An arginine stands on a helix of the target, a transcriptional regulator from Natronobacterium, with a tyrosine beside it and a valine one turn away. It places a positive charge next to a largely nonpolar patch, and this mixed surface is where the binder, a nanobody, is modelled to sit.

Target sequence: MSRYTSPRVDDSTDNGTILGLLSDDYAREILQALSEDPATAEELTDRCSGSKVTVYRRLNDLEENSLVSATTDISRDGHHCKVYRNALSEVTVSITGDGPEVEVVRTGGRQ

Starting nanobody: QVQLVETGGGLVQPGGSLKLSCAASGSISGALELGWYRQAPGKQRELVATMEDNEPINSEDSVKGRFTISRDNAKNTVYLQMNSLKPEDTAVYYCNAFFADESISDYWGQGTQVTVSS

In silico complex, binder last:
Amino acid sequence: MSRYTSPRVDDSTDNGTILGLLSDDYAREILQALSEDPATAEELTDRCSGSKVTVYRRLNDLEENSLVSATTDISRDGHHCKVYRNALSEVTVSITGDGPEVEVVRTGGRQ
Amino acid sequence: QVQLVETGGGLVQPGGSLKLSCAASGSISGALELGWYRQAPGKQRELVATMEDNEPINSEDSVKGRFTISRDNAKNTVYLQMNSLKPEDTAVYYCNAFFADESISDYWGQGTQVTVSS
Repeated sequence: MSRYTSPRVDDSTDNGTILGLLSDDYAREILQALSEDPATAEELTDRCSGSKVTVYRRLNDLEENSLVSATTDISRDGHHCKVYRNALSEVTVSITGDGPEVEVVRTGGRQ
Repeated sequence: QVQLVETGGGLVQPGGSLKLSCAASGSISGALELGWYRQAPGKQRELVATMEDNEPINSEDSVKGRFTISRDNAKNTVYLQMNSLKPEDTAVYYCNAFFADESISDYWGQGTQVTVSS
């Protein structure tokens, strides 16, 4: 299977942080939920295990590393709500002469 | 935005006590979580104690019964009372305030050194 999308276009992301997030059960649960449908942080708290603080902290970490993205929508009542979406498409770990290397493919482009 | 400044660190003998203070530049009453963390040289930052509203929620096993987190909303200050200090408590202690109102905001102080030495 051929892959050619550089996982390091964004220099603010490092392999250890990405692998750490993917090893975290709560972060994976959030990514799985968002792969099904976009959701607000409140909706994720209802659908995911863990406390409200746990979900919000993992969501913040995921957004900082561009593994999820968010847009501000306006509800029918005129209130603003932030809607999160999965931004992670693929992660490939390769063993090289310099040790493990991680390649990350993200959806929706990078800003 | 909110700035956090820790004070109260210092050198203390084993068995001694210290009270750390974290002064916030703005209101902390809306924080989803307030907490204290610590980082010893060569180690990762670890949770010491957290609270939601006015209730302690989590604390690291080795500090349970010895450390108490509290807050004073009128002073926008978070405290960590540390009793029965041991050499392994030596670390830089950081204050943290986590907000999730309109957006997620994670504020950290610059830290205060606590050294427990016989």

All structures here, and every gain or loss in binding, come from computation and have not been checked by experiment. Residues are numbered sequentially along each chain, not by an antibody scheme.

At the start, target Arg57 forms salt bridges with binder Glu33 and Asp106 and a hydrogen bond with binder Asn96. Target Tyr56 meets the binder's Leu32, Phe98, Ala100 and Ile104. Binder positions 32 and 33 belong to the first binding loop, CDR1, and the others to the third, CDR3.

## Design 1: Glu52Gln

Glu52Gln, in the binder's CDR2, leaves predicted affinity about the same. Glutamine rests against target Val53 just as glutamate does, suggesting that the charge matters little to this contact. The starting design remains the running best.

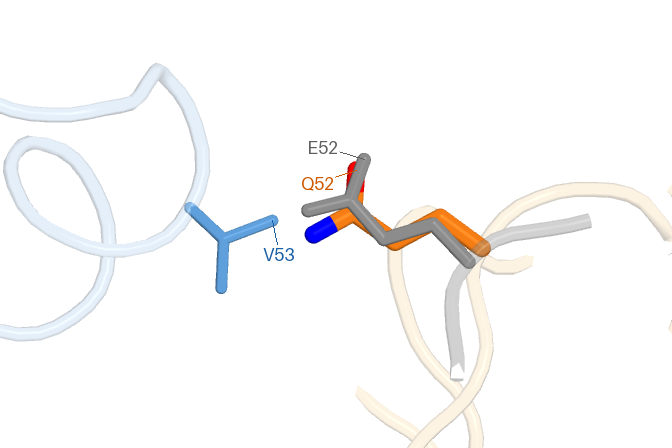
Glu52Gln beside target Val53, with the old side chain gray, the new one orange and the target residue blue. Dashes in these pictures mark polar contacts in a single prediction; a bond that most other predictions lack is treated as absent in the text.

## Design 2: Phe98Leu and Asp106Asn

Together, the CDR3 replacements Phe98Leu and Asp106Asn are predicted to stabilize the complex. The smaller leucine keeps the ring's contacts with target Tyr56 and Arg57. Asparagine trades the salt bridge to Arg57 for a hydrogen bond and also meets target Asn60. The nanobody shifts, bringing its framework Tyr37 against target Ser6.

The pair may let the loop settle more comfortably, though neither replacement can be credited alone. Both are carried forward.

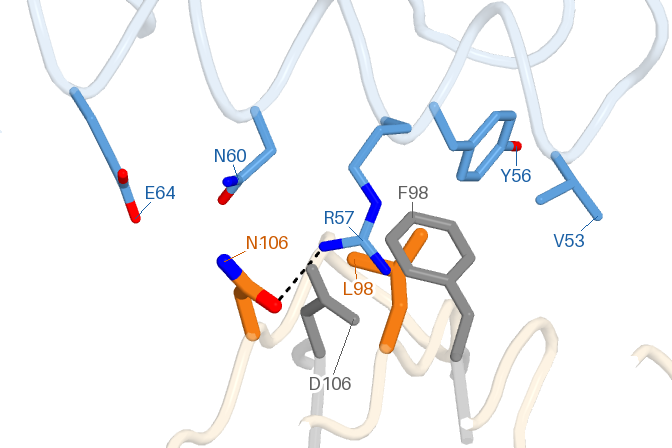
Phe98Leu and Asp106Asn with target Val53, Tyr56, Arg57, Asn60 and Glu64.

## Design 3: Glu33Val and Asn96Gln

With Glu33Val in CDR1 and Asn96Gln in CDR3, predicted affinity falls sharply. In the running best, both positions engage target Arg57, and binder Glu33 also touches target Val53. Valine cannot form the salt bridge, and glutamine moves the hydrogen-bonding amide farther out. The variant has no reliable bound structure, so disruption around the arginine is only an inference.

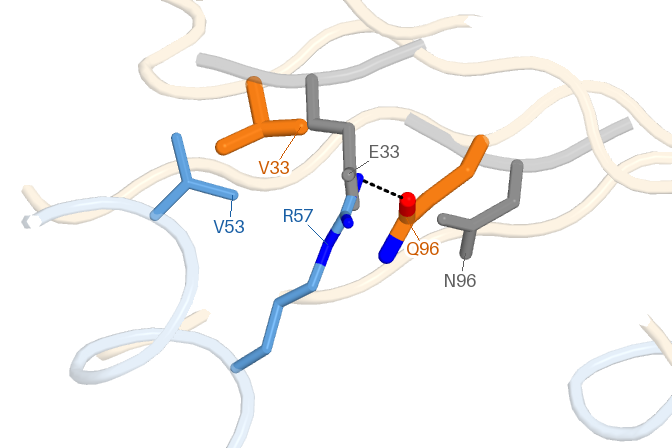
Glu33Val and Asn96Gln with target Val53 and Arg57.

## Design 4: Glu33Leu and Leu98Ile

Combining Glu33Leu with Leu98Ile is computed to be strongly unfavorable. The first removes the acid paired with target Arg57, while the second moves a side-chain branch toward the backbone beside target Tyr56. Lost charge pairing, altered shape or both could be responsible, but the complex is modelled too uncertainly to tell.

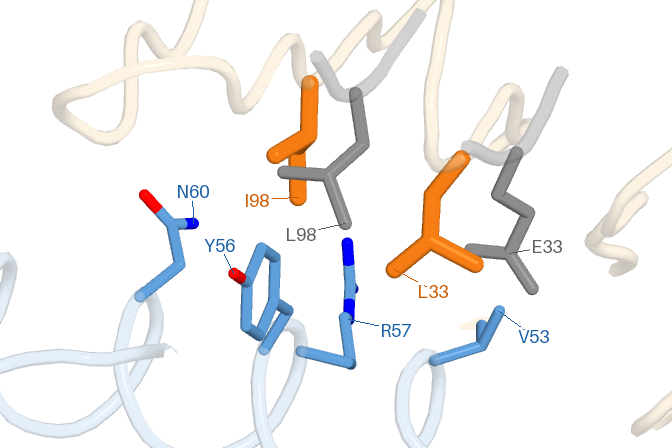
Glu33Leu and Leu98Ile with target Val53, Tyr56, Arg57 and Asn60.

## Design 5: Ala100Gly

Predicted affinity rises with Ala100Gly in CDR3. Alanine lies against target Tyr56, whereas glycine only grazes that ring and target Lys52, so added contact does not explain the gain. Removing the methyl group may relieve crowding or allow a backbone conformation that alanine resists. Gly100 joins the running best.

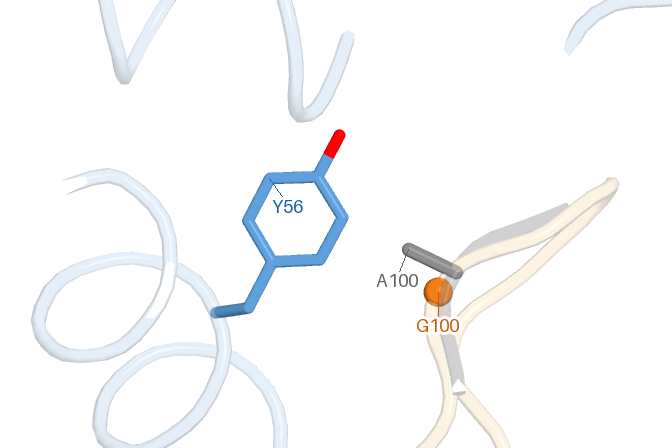
Ala100Gly beside target Tyr56.

## Design 6: Asn96Glu

Asn96Glu is predicted to destabilize the complex. The hydrogen bond from this CDR3 position to target Arg57 becomes a salt bridge, but binder Asn106 loses its own hydrogen bond to that arginine. The longer, charged side chain probably disturbs a shared arrangement of partners. A new salt bridge has to be weighed against what it displaces.

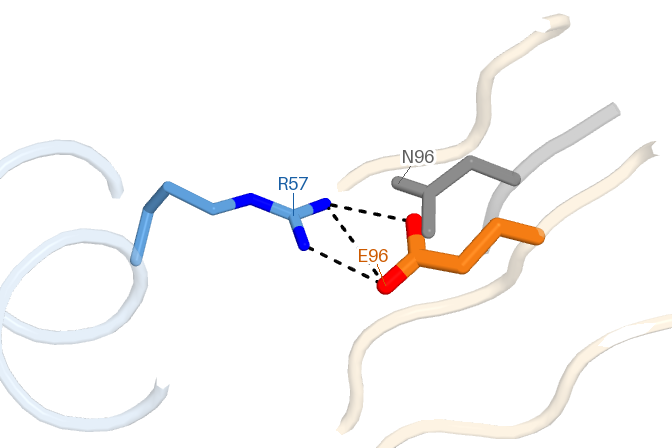
Asn96Glu beside target Arg57.

## Design 7: Ile104Asp

The CDR3 replacement Ile104Asp is computed to be highly unfavorable. Isoleucine fits against target Tyr56, Leu59 and Asn60, while aspartate finds no lasting partner. The nanobody moves, its Ser105 gaining a hydrogen bond to target Asn60 as its Leu98 loses touch with that residue. A short, strongly hydrated carboxylate seems a poor cover for a tyrosine and leucine surface.

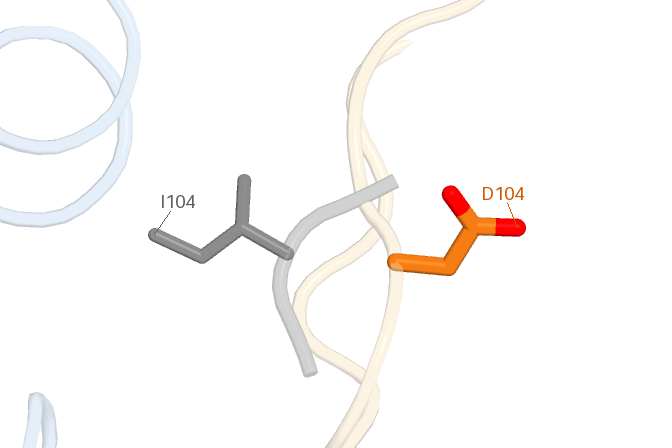
Ile104Asp, with the old binder superimposed on the new pose and no target residue near enough to draw.

## Design 8: Leu98Ile and Asn106Asp

Leu98Ile and Asn106Asp together make predicted affinity fall steeply. In the running best, binder Leu98 contacts target Tyr56, Arg57 and Asn60, and binder Asn106 hydrogen bonds to target Arg57 and Glu64. No dependable placement emerges for the variant. Aspartate lacks the amide's hydrogen-bond donor and might repel Glu64, but isoleucine, also present in design 4, could equally be at fault.

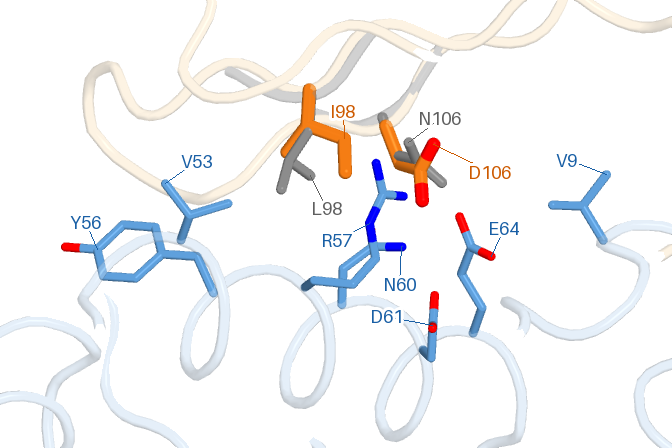
Leu98Ile and Asn106Asp superimposed on the earlier pose, with target residues including Tyr56, Arg57, Asn60 and Glu64.

## Design 9: Glu52Asp

Glu52Asp in the binder's CDR2 is computed to be unfavorable. Aspartate keeps the charge but is one methylene shorter, and steady contact with target Val53 disappears. Binder Leu98 also parts from target Asn60, and binder Asn106 from target Glu64. Since glutamine is tolerated here, reach appears to matter more than charge.

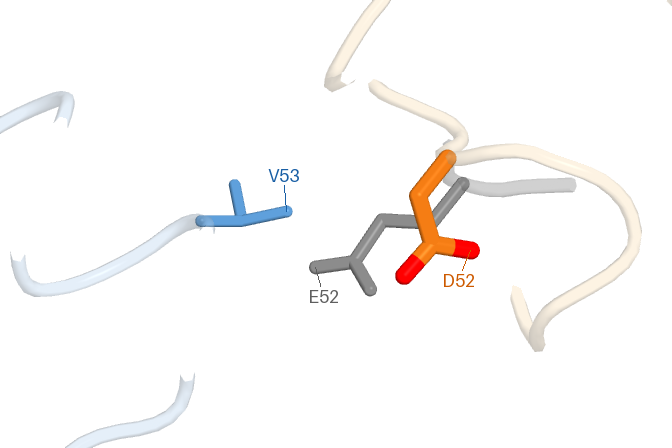
Glu52Asp beside target Val53.

## Design 10: Ile57Thr

Ile57Thr, also in the binder's CDR2, is computed to be roughly neutral. Neither side chain holds a contact with the target, and the running best keeps isoleucine. Binder Leu98 and Asn106 lose the same contacts as in design 9, so those losses alone need not lower predicted affinity.

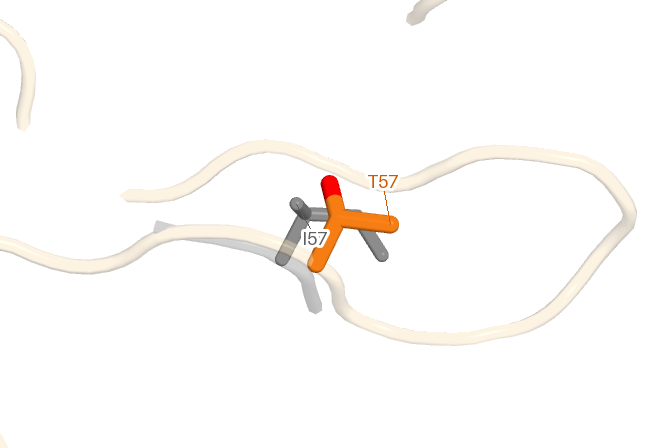
Ile57Thr, with no target residue close enough to show.

## Design 11: Asn96Gln

On its own, Asn96Gln is predicted to destabilize the complex severely. Glutamine loses the hydrogen bond to target Arg57 and makes no stable contact in its place. The nanobody shifts, separating its Asn106 from Arg57 and its Leu98 from target Asn60.

Both longer residues tried here fare worse than asparagine, suggesting a length limit that glutamate's salt bridge partly offsets. This replacement could also account for design 3 without any contribution from Glu33Val.

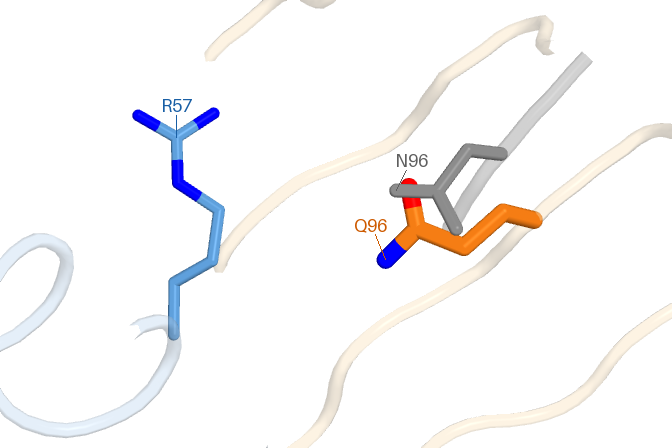
Asn96Gln beside target Arg57.

## Design 12: Ile104His and Asn106His

The CDR3 pair Ile104His and Asn106His is computed to be very unfavorable. Imidazole rings replace both the hydrocarbon against target Tyr56 and Leu59 and the amide linking target Arg57 and Glu64. A rigid, polar ring may fit either site badly, but the binding geometry is uncertain and the two effects cannot be separated.

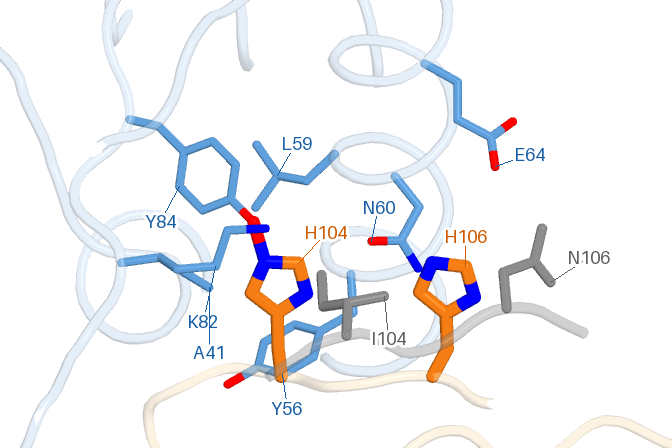
Ile104His and Asn106His with target residues including Tyr56, Leu59, Asn60 and Glu64.

## Design 13: Leu32Glu

With Leu32Glu in CDR1, predicted affinity falls. Glutamate retains leucine's contacts with target Lys52 and Tyr56 and adds a salt bridge to the lysine. Binder Ser103 reaches target Lys82, while binder Leu98 and Asn106 let go of target Asn60 and Glu64, respectively. The ion pair may not repay the cost of stripping water from a carboxylate beside the tyrosine.

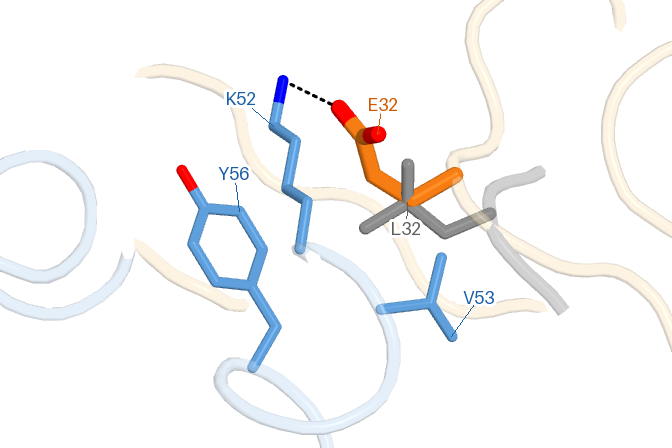
Leu32Glu with target Lys52, Val53 and Tyr56.

## Design 14: Leu32Phe

Leu32Phe is predicted to destabilize the complex. The ring touches target Val53 as well as Lys52 and Tyr56, so the contacts offer no obvious reason for the decline. Taken with design 13, the result suggests that this position prefers a nonpolar side chain of moderate size.

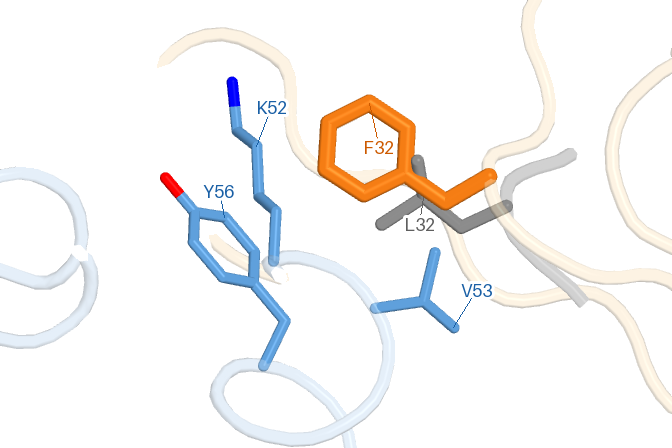
Leu32Phe with target Lys52, Val53 and Tyr56.

## Design 15: Leu98Met

Leu98Met in CDR3 is computed to be unfavorable. Methionine stays against target Tyr56 and Arg57 but exchanges Asn60 for Val53. Binder Ser103 gains contact with target Lys82, and binder Asn106 loses its hydrogen bond to target Glu64. Both side chains are hydrophobic, so leucine's advantage probably lies in its compact shape.

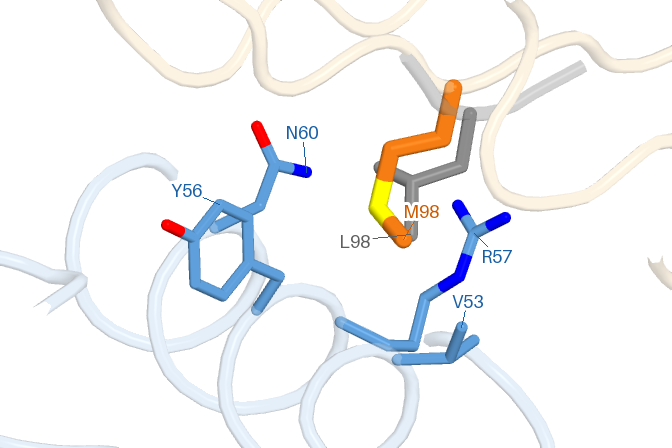
Leu98Met with target Val53, Tyr56, Arg57 and Asn60.

## Design 16: Asp53Gly and Gly100Ala

Predicted affinity falls when Asp53Gly in CDR2 accompanies Gly100Ala in CDR3. Binder position 53 has no persistent target contact in either form, while alanine regains its contact with target Tyr56. Undoing design 5 is a likely explanation, although a more flexible CDR2 may contribute.

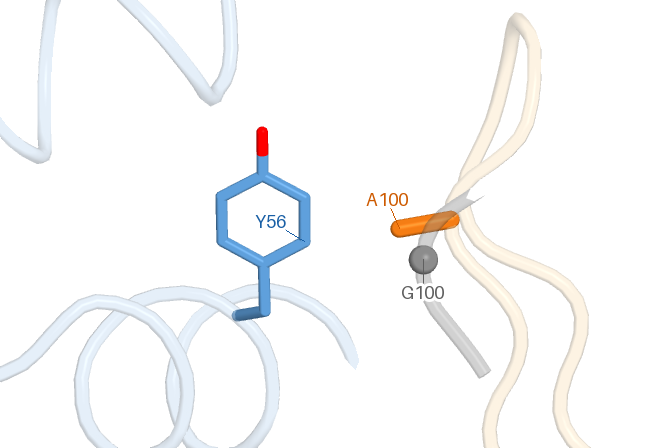
Gly100Ala beside target Tyr56.

## Design 17: Glu102Pro

Glu102Pro in CDR3 is computed to be favorable. Neither residue makes steady contact with the target, so the effect seems indirect. Proline restricts backbone rotation and may hold the loop nearer its bound shape, though removing a negative charge could also matter. Pro102 is carried into the running best.

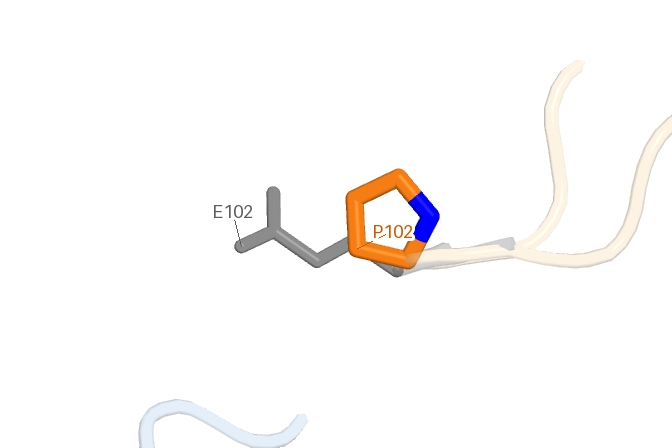
Glu102Pro, with no target residue near enough to appear.

## Design 18: Leu98Arg

Leu98Arg is predicted to destabilize the complex greatly. Leucine nestles among target Tyr56, Arg57 and Asn60, whereas the variant cannot be placed with confidence. A long, positive side chain would plausibly crowd this space and repel the target's arginine.

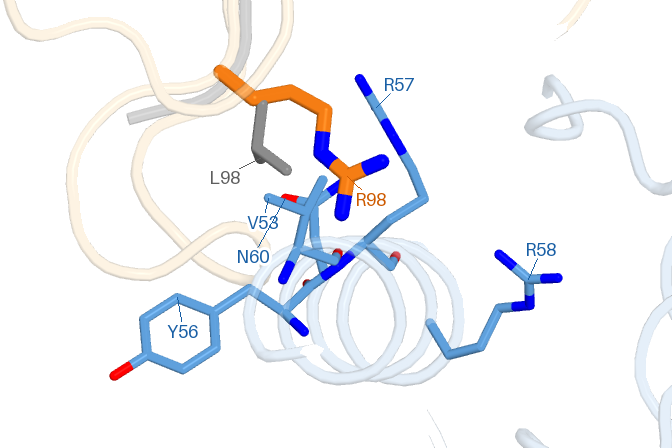
Leu98Arg superimposed on the earlier pose, with target Val53, Tyr56, Arg57, Arg58 and Asn60.

## Design 19: Leu98Asp

With Leu98Asp, predicted affinity falls far below that of the running best. Although aspartate complements the charge of target Arg57, no trustworthy bound arrangement results. Charges of both signs fare badly here, suggesting that the position depends on nonpolar contact with target Tyr56 and its neighbors.

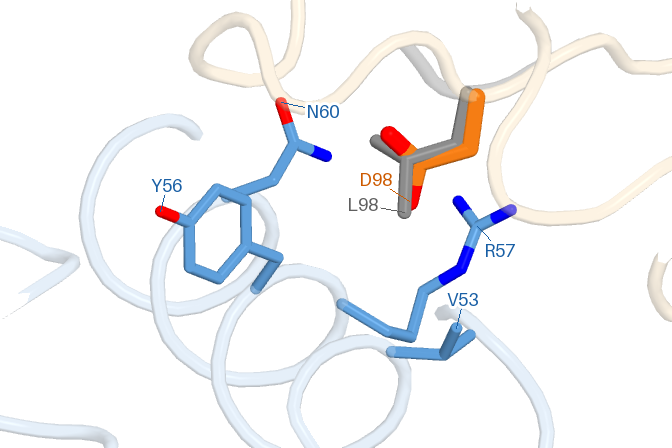
Leu98Asp superimposed on the earlier pose, with target Val53, Tyr56, Arg57 and Asn60.

## What the target wants

The best overall is design 17, which carries Phe98Leu, Ala100Gly, Glu102Pro and Asp106Asn.

Final nanobody: QVQLVETGGGLVQPGGSLKLSCAASGSISGALELGWYRQAPGKQRELVATMEDNEPINSEDSVKGRFTISRDNAKNTVYLQMNSLKPEDTAVYYCNALFGDPSISNYWGQGTQVTVSS

Its predicted affinity is far above that of the start, and its interface is modelled with moderate confidence. The framework takes part too: binder Tyr37 meets target Ser6, binder Gln39, Lys43 and Arg45 meet target Arg8, and binder Gln44 meets target Gly16. Binder Lys64 lies near target Arg3, a possible repulsion that remains untested.

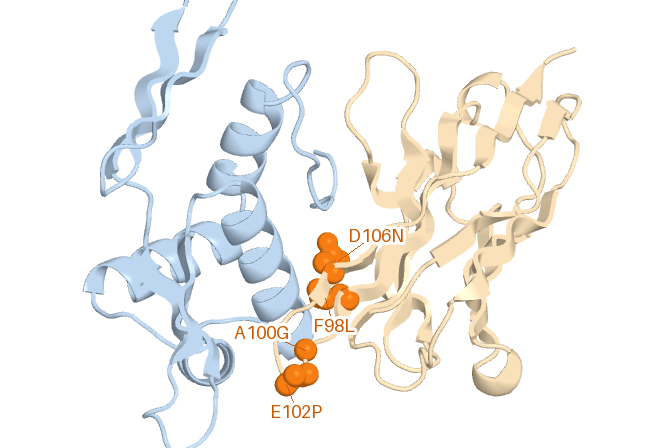
The final complex, with the target pale blue, the binder pale orange and the side chains that differ from the start as orange spheres.

Around target Arg57, the predictions favor an acid and short amides: binder Glu33, Asn96 and Asn106, the last also reaching target Glu64. The case for Asn96 is the clearest, because positions 33 and 106 change only alongside others.

Around target Tyr56, they favor medium-sized aliphatic side chains, namely binder Leu32, Leu98 and Ile104. They also favor glycine at binder position 100 and proline at 102, perhaps for loop shape, and enough length at 52 to reach target Val53, as glutamate or glutamine provides.

In the binder, the predictions argue against charge at 98, acids at 32 and 104, a longer side chain at 96, phenylalanine at 32 and methionine at 98. On this surface they reward a side chain that fits over one that merely adds a contact or a salt bridge.